Designing a nanobody against an HTH LysR-type domain

The site on this HTH LysR-type domain-containing protein from Pseudomonadota poses a mixed chemical problem. Its largely helical surface sets small alanines and greasy leucines among acidic, basic and polar side chains. A binder must cover the nonpolar patches without stranding charged groups away from water. All structures and binding outcomes here come from computation, and none was measured.

Target: MKPPKLRLKLTFDSGLTVGPGKADLLQGIAAEGSISAAGRRMKMSYKRAWMLVEEMNAVFEAPLVESSRGGASGGGARLTATGEAVLAHYRRLEAITLEQGASEIAGITQLLKPQAD

Starting nanobody: QVQLQESGGGLVQAGGSLRLSCAASGRISSIYYMGWYRQAPGKERELVATIYSLDNTFYADSVRGRFTIARDNAKNTVYLQMNSLNPEDTAVYYCNALIAGSGGYPAKEYWGQGTQVTVSS

Backbone model:
Amino acid sequence: MKPPKLRLKLTFDSGLTVGPGKADLLQGIAAEGSISAAGRRMKMSYKRAWMLVEEMNAVFEAPLVESSRGGASGGGARLTATGEAVLAHYRRLEAITLEQGASEIAGITQLLKPQAD
Amino acid sequence: QVQLQESGGGLVQAGGSLRLSCAASGRISSIYYMGWYRQAPGKERELVATIYSLDNTFYADSVRGRFTIARDNAKNTVYLQMNSLNPEDTAVYYCNALIAGSGGYPAKEYWGQGTQVTVSS
Repeated sequence: MKPPKLRLKLTFDSGLTVGPGKADLLQGIAAEGSISAAGRRMKMSYKRAWMLVEEMNAVFEAPLVESSRGGASGGGARLTATGEAVLAHYRRLEAITLEQGASEIAGITQLLKPQAD
Repeated sequence: QVQLQESGGGLVQAGGSLRLSCAASGRISSIYYMGWYRQAPGKERELVATIYSLDNTFYADSVRGRFTIARDNAKNTVYLQMNSLNPEDTAVYYCNALIAGSGGYPAKEYWGQGTQVTVSS
């Protein structure tokens, strides 16, 4: 049986959430250099991707994503130092949870009904 | 499987310099960061410096201005140039990285075996 996919969400008192969607978007922007390309990679509309970026940029001490000149797809974007740190912390939290929580995940898995014959 | 290999530690007089290196090998899809921690006897392991995939850097306050972290992307190798060393820098230095393997998910944290740096007064 394939292990379950981990989807962690941090919810802060401000109302901000940081979950797999925002982390994947940050990673896509880092890889593609473009919000629109990152959104397409995730099958997310450009409008939705832009709104998530605006939400994150508004609540952190510094923006996570900044525009860069001369982007290949009509305006580029990149992660700031803060954006890279947020992404890395989130990915490390996933790694810690999967490693240290493996037995708990297995315990839940063992209680699932078998797949239909 | 990813492995980290450190080198460059040793004994140096106060005020001297050392350069540490760490190479990542194996099936690597992405490297979120590489960096260095250190642990002195009887103390907790502490972060020294980090370099992220877009070359953004972080330094602990105790080493800022004296240490420089840099990366050779072509070789998946990180370097720590340590200048103006003092006896308080004496520790085992560990390479650390957050790397996603061939499947791209999940990322895993990797550690080197550690290299001793000793700064005599």

Residues are numbered sequentially along each chain, without an antibody numbering scheme. Mutations are always in the nanobody, whose binding loops are CDR1, CDR2 and CDR3. Each design is built on and compared with the working design, the best so far.

Design 1. What happens with L54G+E109N? Result: the pair is predicted to bind much worse. In the starting nanobody, L54 in CDR2 rests against target L79 and E84, while E109 in CDR3 forms a salt bridge with target R92. Glycine removes a side chain and asparagine removes a charge, but no reliable pose emerges to show which matters.

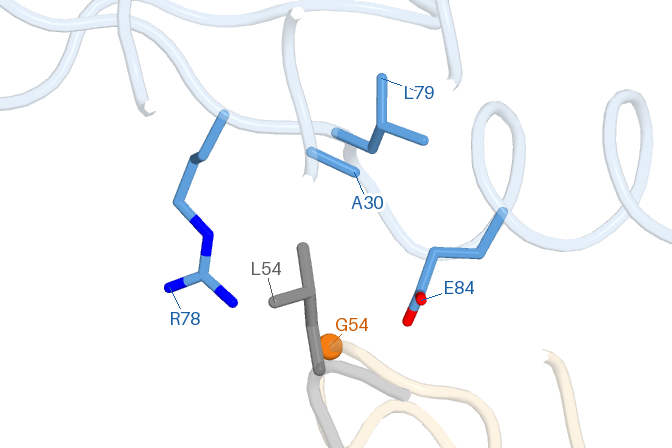
L54G laid onto the earlier pose near target L79 and E84, with the old side chain gray, the new one orange and target residues blue. Each close-up shows one of several predicted models, with close polar atoms joined by dashes; the discussion ignores those that don't recur across predictions.

Design 2. How does L54G+Y105E fare? Result: it is a far poorer predicted binder. Y105 in CDR3 normally hydrogen-bonds to the backbone of target L6, which a shorter, charged glutamate may be unable to do. The pose is again uncertain, and the starting nanobody remains the working design.

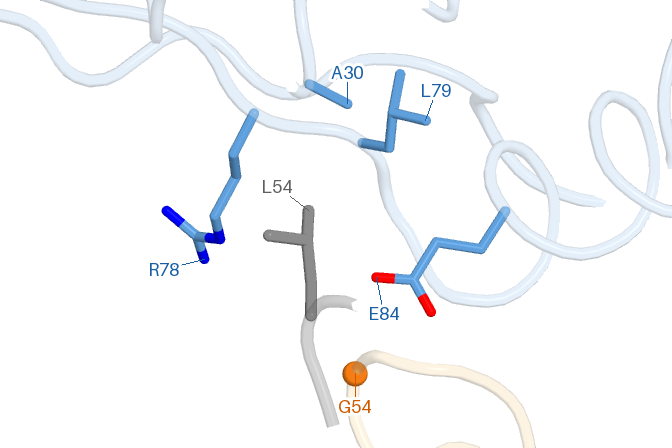
L54G near target R78, L79 and E84.

Design 3. What about S30F+L54G? Result: this is predicted to bind much better, and it becomes the working design. S30 in CDR1 has no lasting contact, whereas F30 lies against target Q27, A30 and A31, plausibly covering an unused nonpolar patch. G54 gives up leucine's packing but keeps the backbone hydrogen bond to target E84. Nearby, the nanobody's N56 gains packing on that glutamate, while Y52 and S53 lose some contact. Glycine is evidently tolerated here, though neither mutation is tested alone.

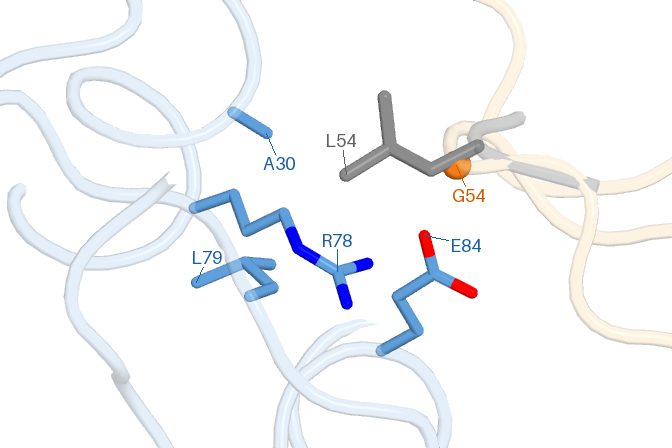
L54G with target A30, R78, L79 and E84.

Design 4. Where does A100G+Y105R lead? Result: it is expected to hurt considerably. Y105 touches target K5 and bonds to the L6 backbone, but arginine finds no steady partner, perhaps because its positive charge sits poorly near that lysine. Position 100 in CDR3 makes no stable contact as either alanine or glycine.

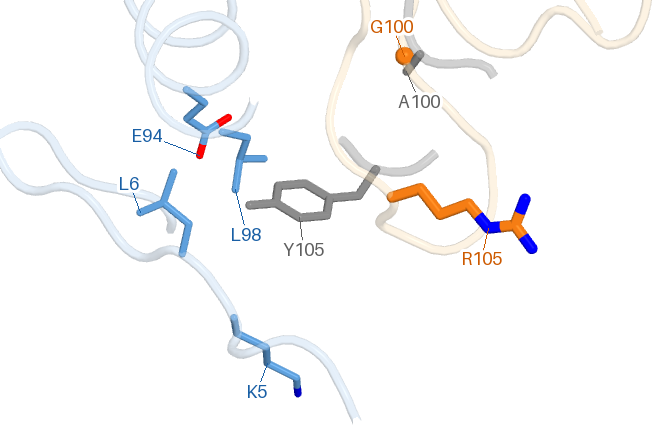
Y105R and A100G with target K5, L6, E94 and L98.

Design 5. What does Y32E+L98M do? Result: the combination is predicted to be strongly deleterious, and its pose is uncertain. Y32 in CDR1 packs against target Q27, L87 and R91 and hydrogen-bonds to Q27 and R91. The nanobody's L98, in CDR3, leans on target R91 and R92. Glutamate might pair with an arginine, but it probably cannot replace a ring's broad nonpolar face.

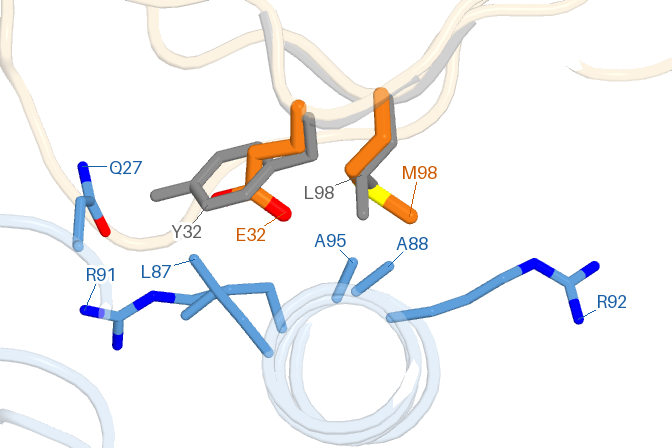
Y32E and L98M laid onto the earlier pose near target Q27, L87, R91 and R92.

Design 6. How does N56S+A100Q compare? Result: it is a better predicted binder, and both mutations are carried forward. Like asparagine, S56 in CDR2 touches target A81 and hydrogen-bonds to E84. It loses packing on E84 but adds a backbone hydrogen bond to it, suggesting that a smaller residue lets the loop approach closely. Q100 reaches target Q27 with a hydrogen bond that alanine's side chain cannot make. Either change could supply the gain.

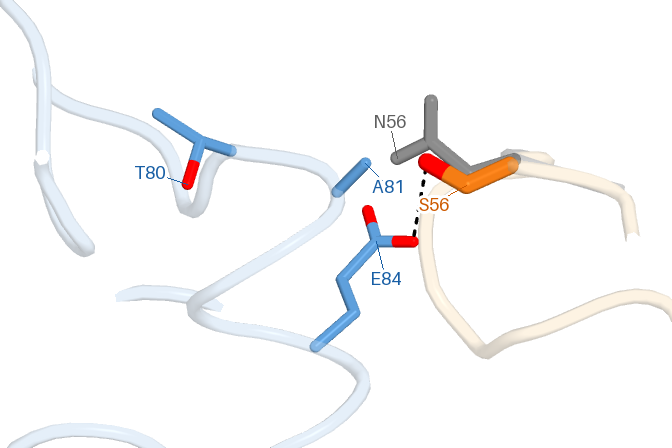
N56S beside target T80, A81 and E84.

Design 7. What follows from L98F+Q100D? Result: the design is predicted to bind far worse. F98 retains the packing on target R91 and R92 and extends to A95, and the nanobody's F30 picks up target L87. However, the shorter D100 only grazes target Q27, losing glutamine's hydrogen bond. The added packing may not repay that loss, or the larger ring may itself fit awkwardly.

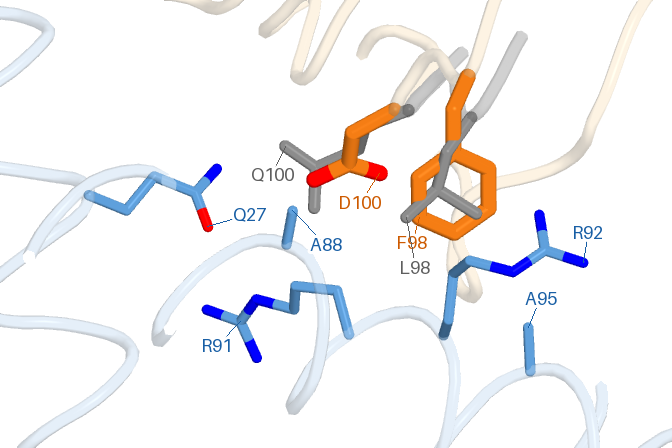
L98F and Q100D with target Q27, R91, R92 and A95.

Design 8. What is the effect of Y32W+G54Y? Result: it is expected to hurt badly, and the model cannot place the nanobody with confidence. Y32 already nestles among target Q27, L87, A88 and R91, and G54 holds its backbone against target E84. Both replacements add bulk, so crowding is a reasonable guess.

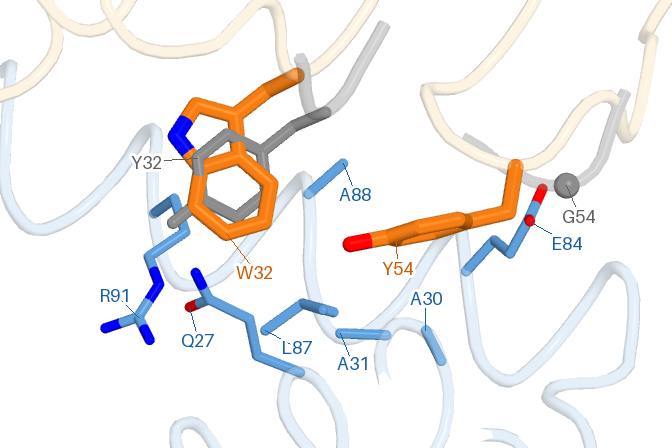
Y32W and G54Y near target Q27, E84, L87 and R91.

Design 9. How does Y32F+P106Y turn out? Result: it is predicted to be beneficial and becomes the working design. F32 gives up tyrosine's hydrogen bonds yet still packs against target Q27, L87 and R91, so the hydroxyl appears dispensable. In CDR3, P106 touches only target L98, whereas Y106 also covers L6 and E94 and bonds to the L6 backbone. Its neighbor Y105 now hydrogen-bonds to target D24 and R91 and packs on D24. This wider CDR3 footprint may explain the improvement, though the mutations arrive together.

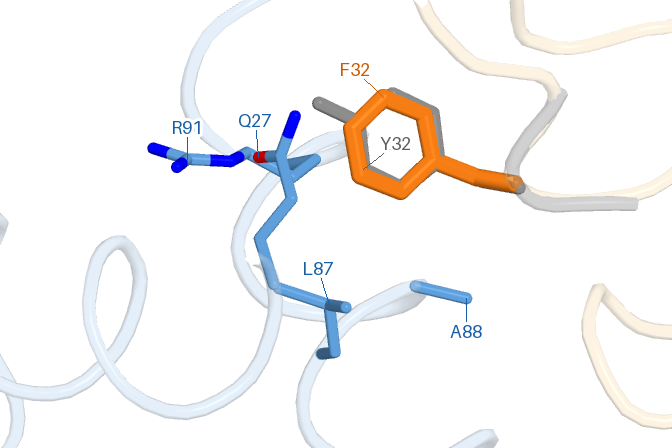
Y32F among target Q27, L87, A88 and R91.

Design 10. What happens with Y106F+E109W? Result: this is a much poorer predicted binder. F106 keeps the packing but has no hydroxyl, and the bond to the target L6 backbone disappears. W109 spreads over target R92, A95, I96 and E99 at the cost of the R92 salt bridge. Extra nonpolar contact seems a poor trade for these polar links.

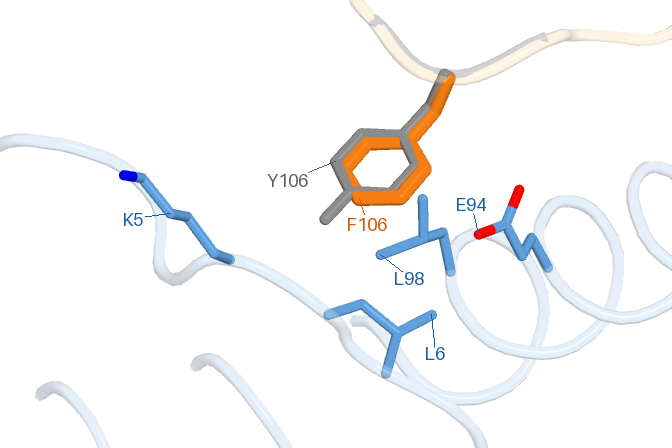
Y106F with target K5, L6, E94 and L98.

Design 11. How does F30V+D55R fare? Result: it is predicted to be highly deleterious. F30 covers target Q27 and A30, while the smaller valine hardly reaches Q27. Position 55 in CDR2 only brushes target E84 with either charge, so arginine gains no salt bridge. The nanobody's Y105 also loses target D24 and R91, a distant effect that the local contacts do not explain.

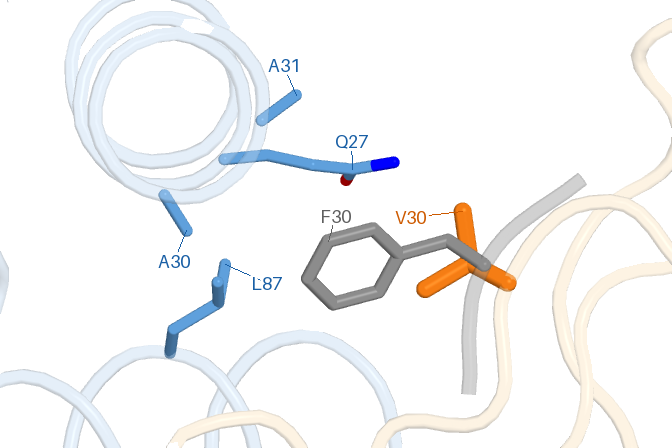
F30V near target Q27, A30, A31 and L87.

Design 12. What about D55G+E109D? Result: the pair is predicted to bind worse. Position 55 stays at the fringe of target E84, and D109 preserves the salt bridge to target R92. Y105 again lets go of target D24 and R91. A shorter acid or a more flexible glycine might shift the loops, but the cause is unclear.

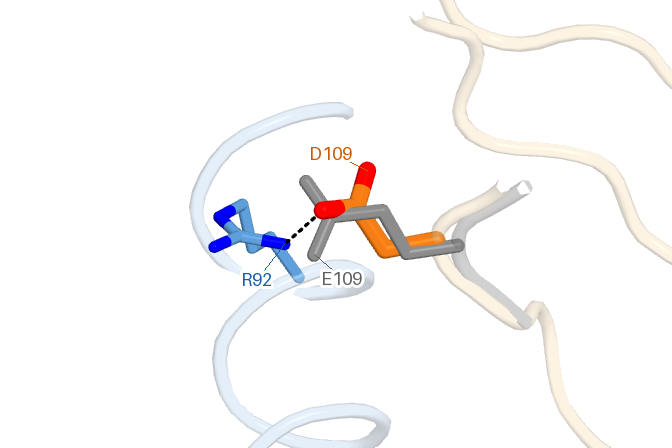
E109D beside target R92.

Design 13. Where does Y33H+Y106L lead? Result: it is expected to hurt greatly. Y33 in CDR1 covers target A88, which histidine scarcely touches, although the nanobody's F32 now reaches it. L106 keeps only target L98, giving up L6 and E94, and Y105 loses its contacts too. Both replacements are probably too small to span what tyrosine covers.

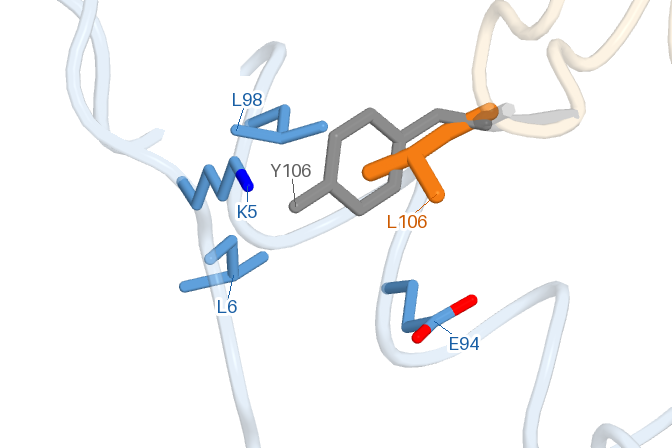
Y106L near target K5, L6, E94 and L98.

Design 14. What does F30S+Y105H do? Result: the design is a far poorer predicted binder. S30 hydrogen-bonds to target Q27 but loses the packing on Q27 and A30. H105 has no lasting contact where tyrosine engages target D24 and R91. As with valine at 30 and arginine at 105, the replacements seem unable to do the original rings' work.

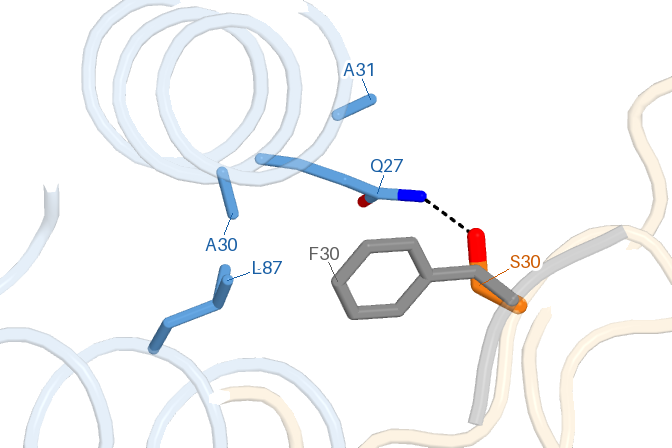
F30S near target Q27, A30, A31 and L87.

Design 15. How does S56I+Y106H compare? Result: it is predicted to bind worse. I56 packs against target T80 and A81 but loses serine's hydrogen bonding to E84, though the nanobody's S53 gains a bond there. H106 keeps the L6 backbone bond and the packing on target L6 and L98 but misses E94, and Y105 disengages. Histidine looks like only a partial substitute for tyrosine.

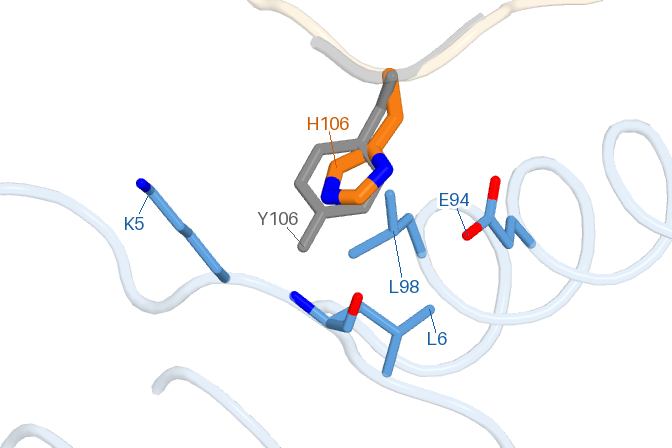
Y106H with target K5, L6, E94 and L98.

Design 16. What follows from F32I+E109R? Result: it is predicted to be severely deleterious, with no dependable pose. Branched isoleucine replaces the flat ring lying against target Q27, L87 and R91. Arginine puts a positive charge where glutamate pairs with target R92, so repulsion is plausible.

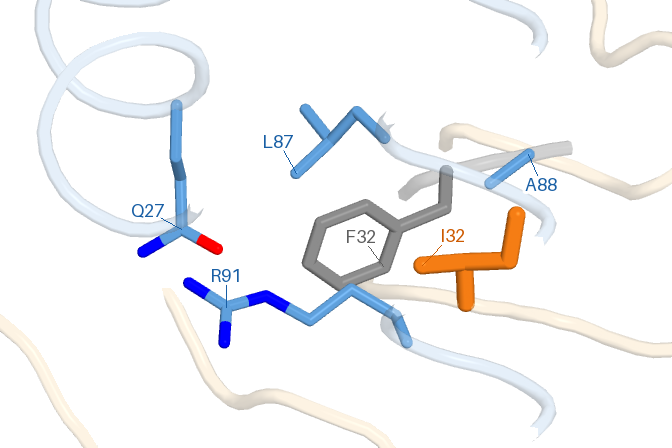
F32I near target Q27, L87, A88 and R91.

The best overall is design 9, carrying S30F+Y32F+L54G+N56S+A100Q+P106Y. It is predicted to bind much better than the starting nanobody, with a confidently modelled interface.

Final nanobody: QVQLQESGGGLVQAGGSLRLSCAASGRISFIFYMGWYRQAPGKERELVATIYSGDSTFYADSVRGRFTIARDNAKNTVYLQMNSLNPEDTAVYYCNALIQGSGGYYAKEYWGQGTQVTVSS

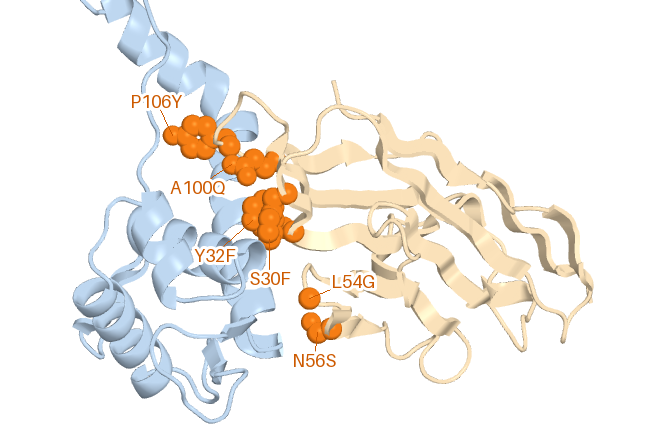
The final complex, with the target pale blue, the nanobody pale orange and side chains that differ from the start as orange spheres.

What does this target want from a binder? Because mutations come in pairs, each preference is an inference. In CDR1, the predictions favor aromatic rings: F30 over target Q27 and A30, F32 against Q27, L87 and R91, and Y33 on A88. In CDR2, they favor small G54 and S56 hydrogen-bonding to target E84, beside the unchanged Y52. In CDR3, they favor leucine at 98 against the target's arginines and Q100 reaching target Q27. They also favor Y105 at target D24 and R91, Y106 at target L6, E94 and L98, and glutamate at 109 opposite target R92.

The predictions discourage shrinking the rings at 30, 33, 105 or 106, putting glutamate, isoleucine or tryptophan at 32, and adding bulk at 54 or 56. They also weigh against removing the negative charge at 109 or trading hydrogen bonds at 56, 100 and 106 for extra packing.